The surface this antibody Fv covers on its target, a YfcL family protein, is mostly helical, with acidic side chains scattered among hydrophobic patches and a loop alongside. Both the structures and the binding outcomes described here are a model's predictions, not measurements.

Target: MGSSMDFDQLVEQLETVFDEAVVSGTDDELFASGYLRGHFDLVVAQLEMAGETQPENIMPALREAVHKTRHELSPADQAHINNVIDKLALKATNGNAA

Starting Fv: VH: QVQLVQSGAEVKKPGASVKVSCKASGYTFTDYFLHWVRQAPGQGLEWMGYILPLAGRTSYHQNFKDRVTMTRDTSISTAYMELSRLRSDDTAVYYCARQLDPEPFDHHLDIWGQGTTVTVSS VL: DIVMSQSPSSLSASVGDRVTITCKSSQSMYFSSIGSNLLAWYQQKPGKSPKLLIYWASTRASGVPDRFSGSGSGTDFTLTISSLQPEDFATYYCQQDFAPTTFGQGTKLEIK

In silico complex, binder last:
Amino acid sequence: MGSSMDFDQLVEQLETVFDEAVVSGTDDELFASGYLRGHFDLVVAQLEMAGETQPENIMPALREAVHKTRHELSPADQAHINNVIDKLALKATNGNAA
Amino acid sequence: QVQLVQSGAEVKKPGASVKVSCKASGYTFTDYFLHWVRQAPGQGLEWMGYILPLAGRTSYHQNFKDRVTMTRDTSISTAYMELSRLRSDDTAVYYCARQLDPEPFDHHLDIWGQGTTVTVSS
Amino acid sequence: DIVMSQSPSSLSASVGDRVTITCKSSQSMYFSSIGSNLLAWYQQKPGKSPKLLIYWASTRASGVPDRFSGSGSGTDFTLTISSLQPEDFATYYCQQDFAPTTFGQGTKLEIK
Repeated sequence: MGSSMDFDQLVEQLETVFDEAVVSGTDDELFASGYLRGHFDLVVAQLEMAGETQPENIMPALREAVHKTRHELSPADQAHINNVIDKLALKATNGNAA
Repeated sequence: QVQLVQSGAEVKKPGASVKVSCKASGYTFTDYFLHWVRQAPGQGLEWMGYILPLAGRTSYHQNFKDRVTMTRDTSISTAYMELSRLRSDDTAVYYCARQLDPEPFDHHLDIWGQGTTVTVSS
Repeated sequence: DIVMSQSPSSLSASVGDRVTITCKSSQSMYFSSIGSNLLAWYQQKPGKSPKLLIYWASTRASGVPDRFSGSGSGTDFTLTISSLQPEDFATYYCQQDFAPTTFGQGTKLEIK
């Protein structure tokens, strides 16, 4: 069952979340997606450089990158960012049978 | 001397593709995001996307996602932008530009190539 | 996309004048994780590529003369040239420098 996506396949699937936000998102979703897209691209590159290309590494690395930028985010910005993170996590879960 | 030097002007017919090169010198090519921005005659600046040269990861504006491919060759510090299925409204000057800030979401562009004029006409 | 609206679209001025150009964004550019506004200004002369003048709304880029200054926060931003020089006649663009980044439509500054 459940063919698992490899690292590159999961990256491609997660990119669709950002694409959807640009096409049909609210201004707040667009803002949150832009913030997360930059972190996502860097995280993916760092995992590839380290040879840590297991698909299950992506979401934890992204959450860590976001947490490292711990300045005061407004509660509204935090909520918008968390909503996009939840969409990403759902996509990653639907792609993995593990 | 930090600079980005682009390939020369191109004249294309509708339906063709164009590939513009951008050679970096004077800095570590793989340390910086590299962006592509175009400017149609008499118009403003339109962002197309970026590449992260170290890994080759890209992010494209939705208007170009189905027609643009950004690549690089790190051994010669050169980035490429290829735009396919050209239309007359793709006539523009195409720029590559380096992102100054290491923060991944902060895209101000400090070094620009000289621009490559692409003319698409029948 | 975040819309960036510049005003005026064109303006004529004399050498020595103080000029201001405004830029309004469709949403706040303040980003608390950086503690700054993600807003940049560029100068472009005819036939040349853009040149970065200001980033983070008010930080002058390296080599930019101190007659150029940026101010504002949130959605309303201003570029000021305190004493216009002959080389300052150009088109000026604001940019929200957040992905997907967008530019204002430009303000053309001409000799009077």

Numbering runs sequentially along each chain rather than following an antibody scheme, and binder residues are marked heavy or light.

## Round 1

Heavy Phe33 to Trp, heavy Phe105 to Asn, light Ile34 to Leu and light Ala99 to Gly together gave a predicted gain. The larger heavy Trp33 reached target Gly38, where Phe had made no steady contact. Heavy Asn105 gave up target His39 but stayed against Tyr35 and hydrogen-bonded to its backbone. The light positions made little or no contact either way. No single mutation can take the credit, and all four were carried forward.

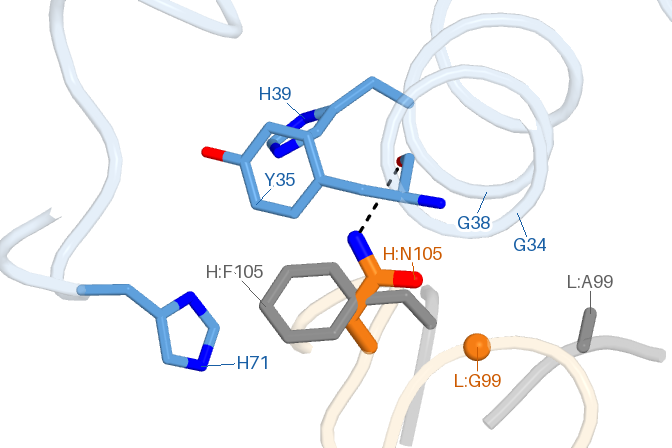
Heavy Phe105 to Asn and light Ala99 to Gly, with old side chains gray, new ones orange, and target residues including Gly34, Tyr35 and His39 blue. These views use one predicted model apiece and draw its polar contacts as dashes; the discussion ignores those that don't recur across predictions.

## Round 2

Light Pro100 to Asp was predicted to be harmful and was dropped. Pro had no steady contact in the running best, and Asp only grazed target Val22. Losing proline's rigidity, or putting charge beside a hydrophobic residue, may explain the cost.

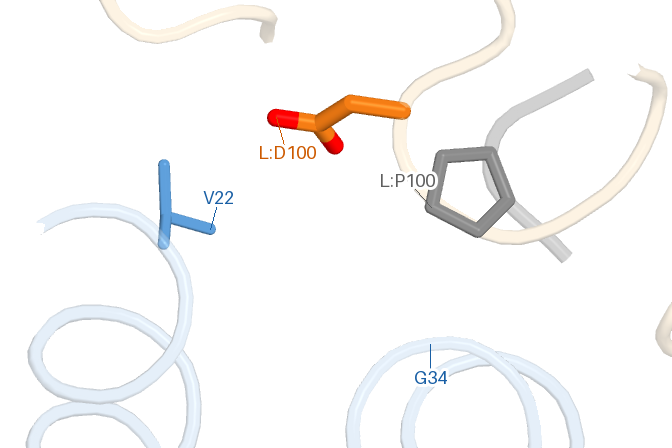
Light Pro100 to Asp, near target Val22 and Gly34.

## Round 3

Heavy Ser59 to Ala with heavy Asp106 to Asn came out behind in the prediction. Ala rested against target Arg37, which Ser had only brushed, but heavy Leu52 lost target Asp41. Heavy position 106 had no steady contact in either form, so the cause is unclear. Neither was kept.

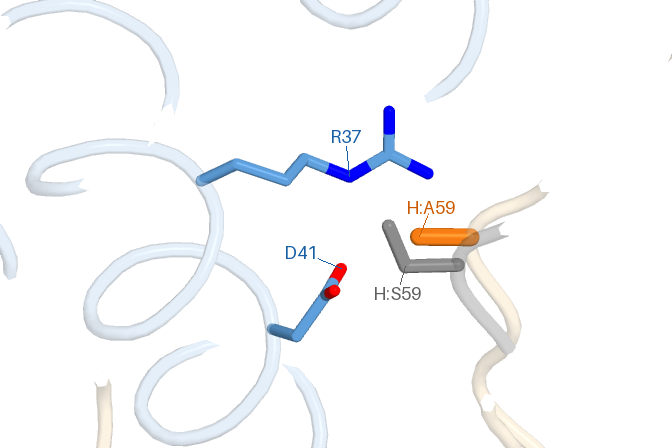
Heavy Ser59 to Ala, beside target Arg37 and Asp41.

## Round 4

Heavy Tyr50 to Arg and heavy Pro102 to Trp produced a large predicted loss and were discarded. The Tyr had hydrogen-bonded to target Asp41, while the Pro had hardly reached target Leu42. Arg might seem a natural partner for Asp, but the variant could not be placed reliably, leaving no evidence of a salt bridge.

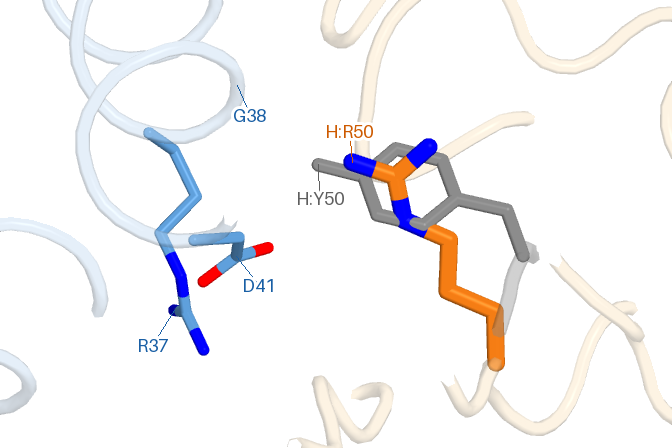
Heavy Tyr50 to Arg, with target Arg37, Gly38 and Asp41.

## Round 5

Light Leu38 to Ile was predicted to be harmless, with no real gain. Neither isomer engaged the target steadily, which probably explains the indifference. Leu stayed.

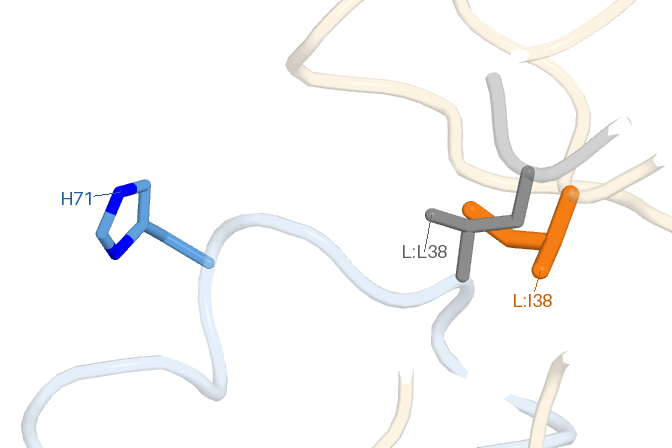
Light Leu38 to Ile, with target His71.

## Round 6

With heavy Leu52 to Asn and heavy Asp106 to Ser, the Fv was predicted to bind far more weakly. The Leu had lain against target Asp41, whereas the heavy Asp had no steady partner. Losing nonpolar packing is a plausible cause, though no trustworthy pose emerged to check it. Both were dropped.

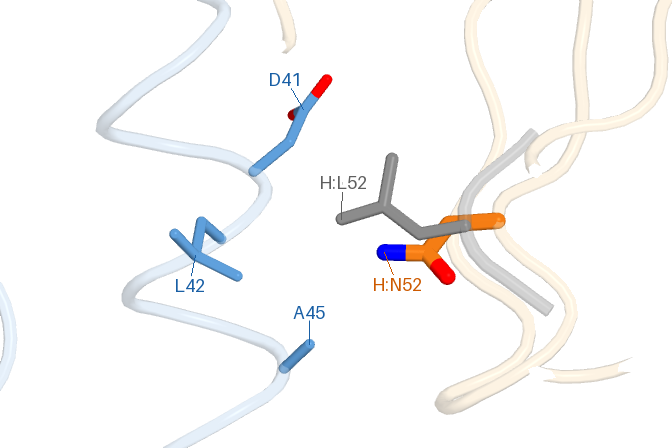
Heavy Leu52 to Asn, near target Asp41, Leu42 and Ala45.

## Round 7

Heavy Asn105 to Tyr left predicted binding about level. Tyr kept contact with target Tyr35 and regained His39, but lost the backbone hydrogen bond. Ring packing and polar bonding apparently traded evenly, and the running best kept Asn.

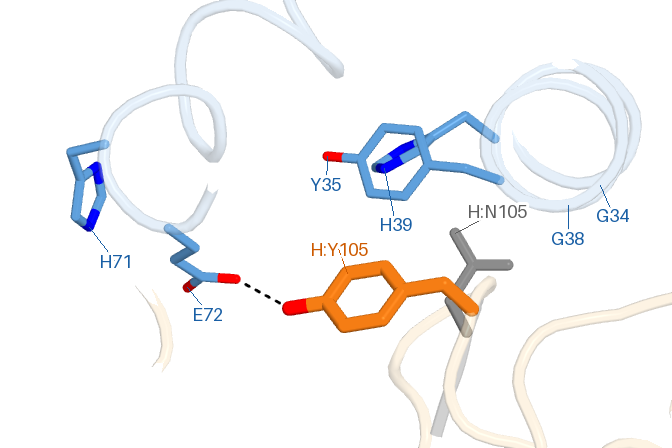
Heavy Asn105 to Tyr, beside target Tyr35 and His39.

## Round 8

Heavy Ala55 to Gly, heavy Asp101 to Glu, heavy Asn105 to Thr and light Phe98 to Tyr were predicted to diminish binding. Without its methyl, heavy position 55 only skimmed target Ala45, and Thr lacked Asn's hydrogen bond to target Tyr35. Either could have mattered. Light Tyr98 still met target Phe31, and heavy position 101 remained unengaged. None was retained.

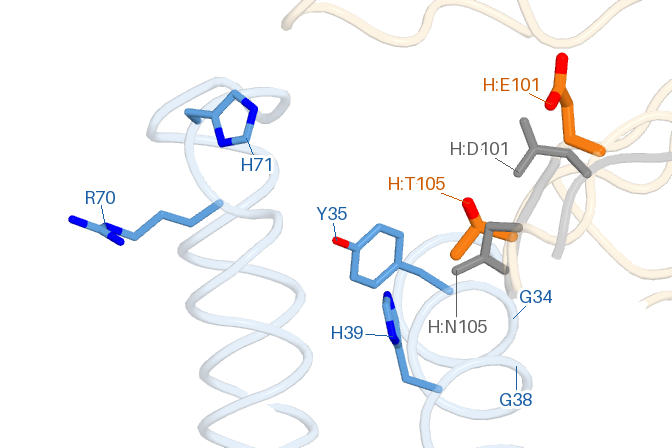
Heavy Asn105 to Thr and Asp101 to Glu, with target Tyr35, His39 and Arg70.

## Round 9

Heavy Tyr50 to Trp, heavy Ser59 to His, heavy Glu103 to Asn and light Tyr30 to His came out far behind in the prediction and were rejected. Heavy Tyr50 had bonded to target Asp41, and light Tyr30 had leaned on target Asp77, while the other two made little contact. That casts suspicion on the tyrosine replacements, but the new pose was too uncertain to read.

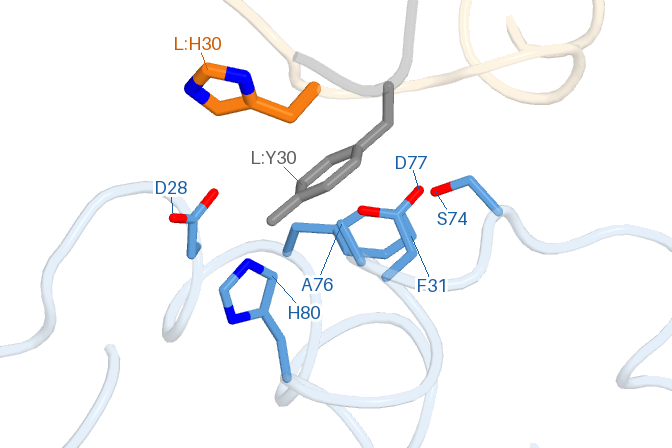
Light Tyr30 to His, near target Phe31 and Asp77.

## Round 10

Heavy Pro104 to Ser plus light Leu34 to Trp brought a steep predicted loss, and neither was kept. The Pro had nestled against target Gly38, His39 and Leu42, while the light Leu had no steady contact. Ser probably fills that spot poorly, although without a dependable pose the bulky Trp cannot be cleared.

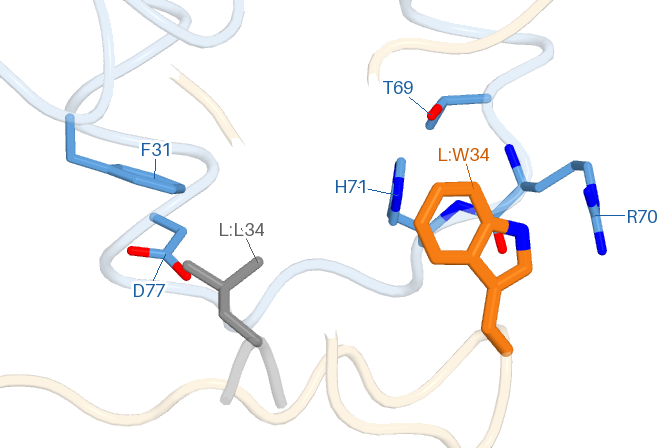
Light Leu34 to Trp, laid onto the earlier pose, with target Phe31, Arg70 and His71.

## Round 11

Light Gln27 to Lys was predicted to boost binding and joined the running best. Gln had simply rested on target Asp27. Lys kept that contact, reached target Phe31 and formed salt bridges with target Asp28 and Asp77. As this was a lone mutation, the likely explanation is a long, positive side chain complementing an acidic patch.

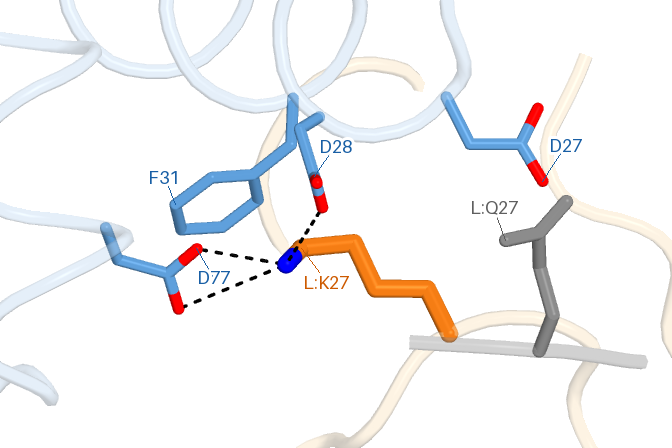
Light Gln27 to Lys, among target Asp27, Asp28, Phe31 and Asp77.

## Round 12

Heavy Thr58 to Tyr and heavy Pro104 to His were predicted to be very harmful and were dropped. Heavy position 58 kept its hydrogen bond to target Arg37, made through the binder's backbone. His, however, lost all of proline's packing on target Gly38, His39 and Leu42, making it the likelier culprit.

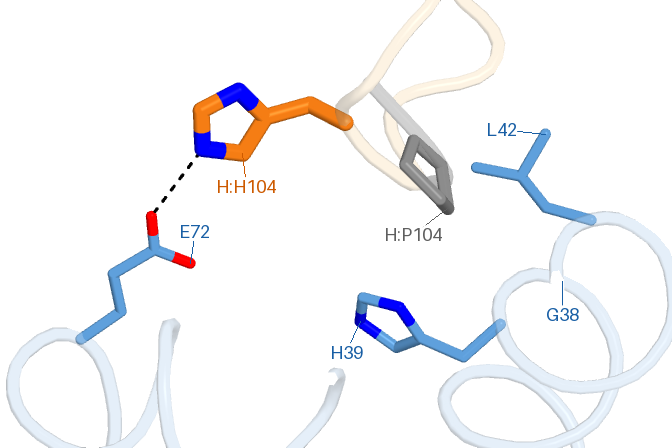
Heavy Pro104 to His, with target Gly38, His39 and Leu42.

## Round 13

Combining heavy Arg57 to Phe, heavy Pro104 to His, heavy Asn105 to Ser and light Ser32 to Lys gave a large predicted loss. The variant had no reliable pose, but Phe cannot reproduce Arg's salt bridges to target Glu15 and Asp41, and the proline was gone again. The blame cannot be divided, and all four were discarded.

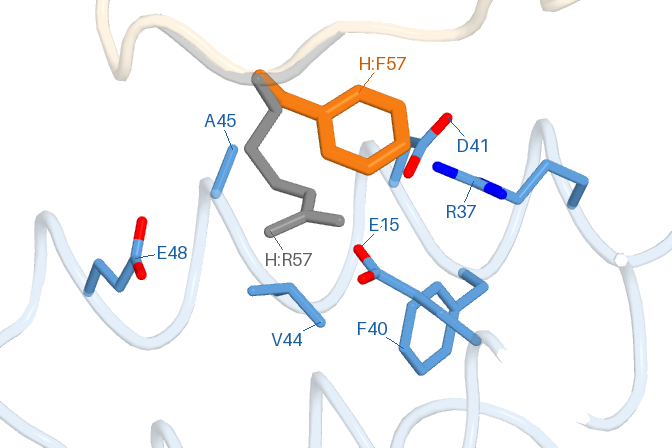
Heavy Arg57 to Phe, laid onto the earlier pose, with target Glu15, Asp41 and Val44.

## Round 14

Heavy Trp33 to Phe, heavy Glu103 to Lys, light Lys27 to Gln and light Phe31 to Tyr were predicted to diminish binding sharply. The pose shifted, heavy Phe33 merely brushed target Gly38, and light Gln27 lacked the salt bridges to target Asp28 and Asp77. Light Tyr31 lost target Leu73. A new salt bridge from heavy Lys103 to target Glu72 apparently could not compensate, and the running best stood.

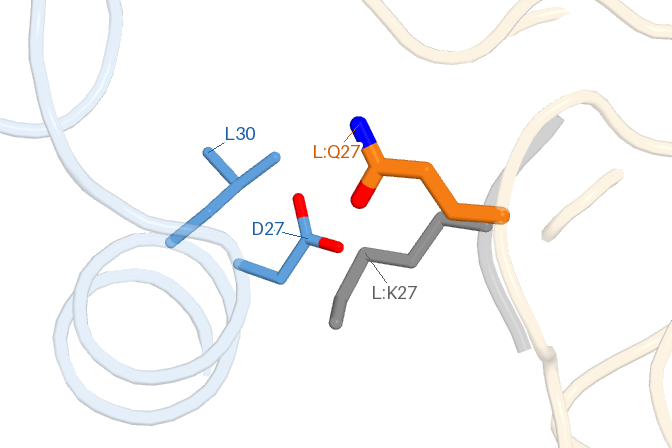
Light Lys27 to Gln, with the old binder laid onto the new pose, near target Asp27 and Leu30.

## Round 15

Heavy Tyr50 to Asn, alone, came out far behind in the prediction and was rejected. The hydrogen bond to target Asp41 vanished, and heavy Trp33, Leu52 and Ser59 each lost packing too. Asn is presumably too short to reach, and the ring may also brace its neighbors.

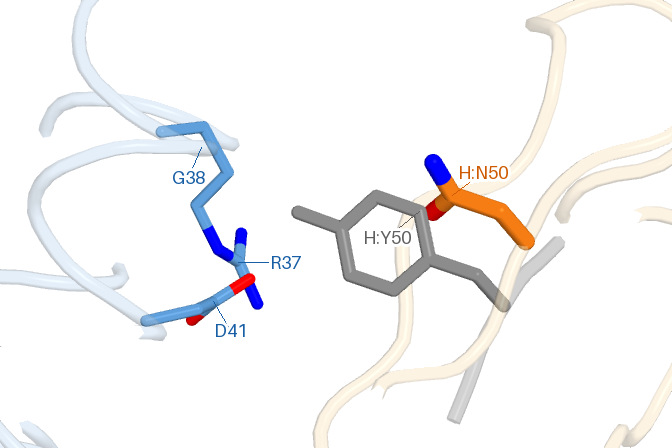
Heavy Tyr50 to Asn, with target Arg37, Gly38 and Asp41.

## Round 16

With heavy Leu52 to Ile and light Phe31 to Leu, the Fv was predicted to bind more tightly, and both were carried forward. Ile held target Asp41 and exchanged Leu42 for Ala45, while heavy Trp33 picked up target Leu42. Light position 31 moved from target Phe31 and Leu73 to His71. Better shape matching seems likely, at either site or both.

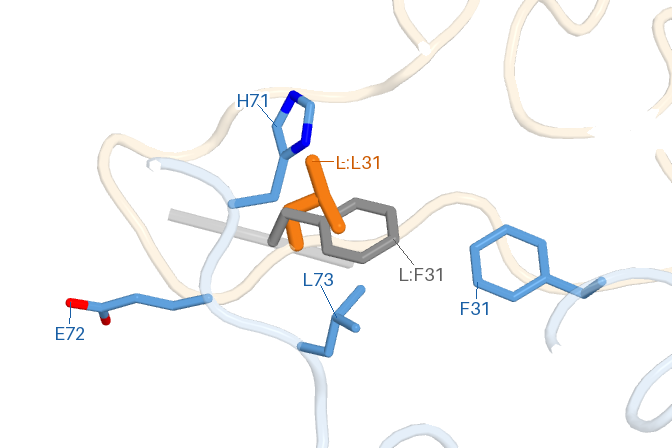
Light Phe31 to Leu, near target Phe31, His71 and Leu73.

## Round 17

Heavy Tyr50 to Asp with light Gly99 to Tyr gave a large predicted loss, so neither was kept. Light Tyr99 gained packing on target Gly34 and Arg37 and a hydrogen bond to the latter. Heavy Asp50, however, lost contact with target Asp41, probably being both too short and of the same charge.

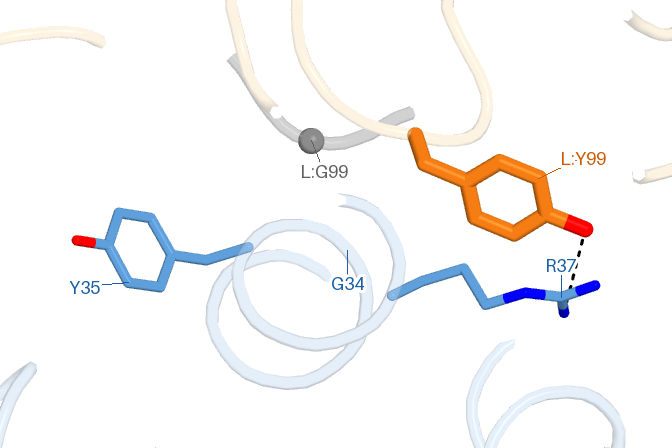
Light Gly99 to Tyr, beside target Gly34, Tyr35 and Arg37.

## The resulting design

The overall best came from round 16 and was predicted to bind far more tightly than the start: VH: QVQLVQSGAEVKKPGASVKVSCKASGYTFTDYWLHWVRQAPGQGLEWMGYIIPLAGRTSYHQNFKDRVTMTRDTSISTAYMELSRLRSDDTAVYYCARQLDPEPNDHHLDIWGQGTTVTVSS VL: DIVMSQSPSSLSASVGDRVTITCKSSKSMYLSSLGSNLLAWYQQKPGKSPKLLIYWASTRASGVPDRFSGSGSGTDFTLTISSLQPEDFATYYCQQDFGPTTFGQGTKLEIK

It carried heavy Trp33, Ile52 and Asn105, and light Lys27, Leu31, Leu34 and Gly99.

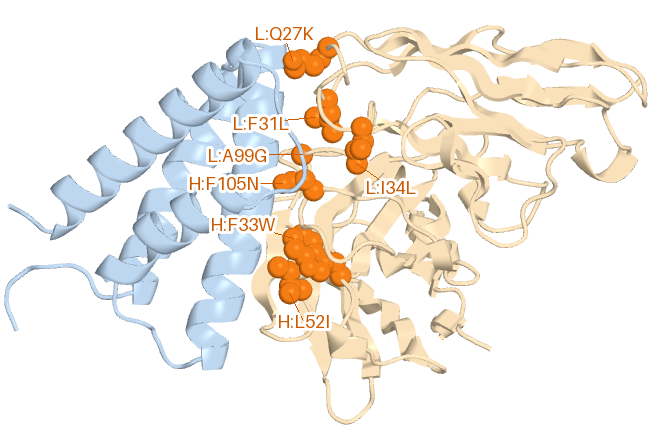
The final complex, with the target pale blue, the binder pale orange, and side chains that differ from the start as orange spheres.

The predictions favor a heavy-chain core on the target helix from Tyr35 to Ala45. Heavy position 50 wants Tyr, with the reach and hydroxyl to engage target Asp41. Heavy 104 appears to want a compact Pro over target Gly38, though it was never changed alone. Combined mutations also support Trp at heavy 33, a branched hydrophobic residue at heavy 52, and Arg at heavy 57 facing target Glu15 and Asp41. Heavy 105 accepts Asn or Tyr.

On the light chain, the predictions favor Lys27 against target Asp28 and Asp77 and, less certainly, Leu31 against target His71. They argue against Asp at light 100, a polar residue at heavy 52 and, above all, giving up heavy Tyr50 or Pro104, even when new contacts appear elsewhere.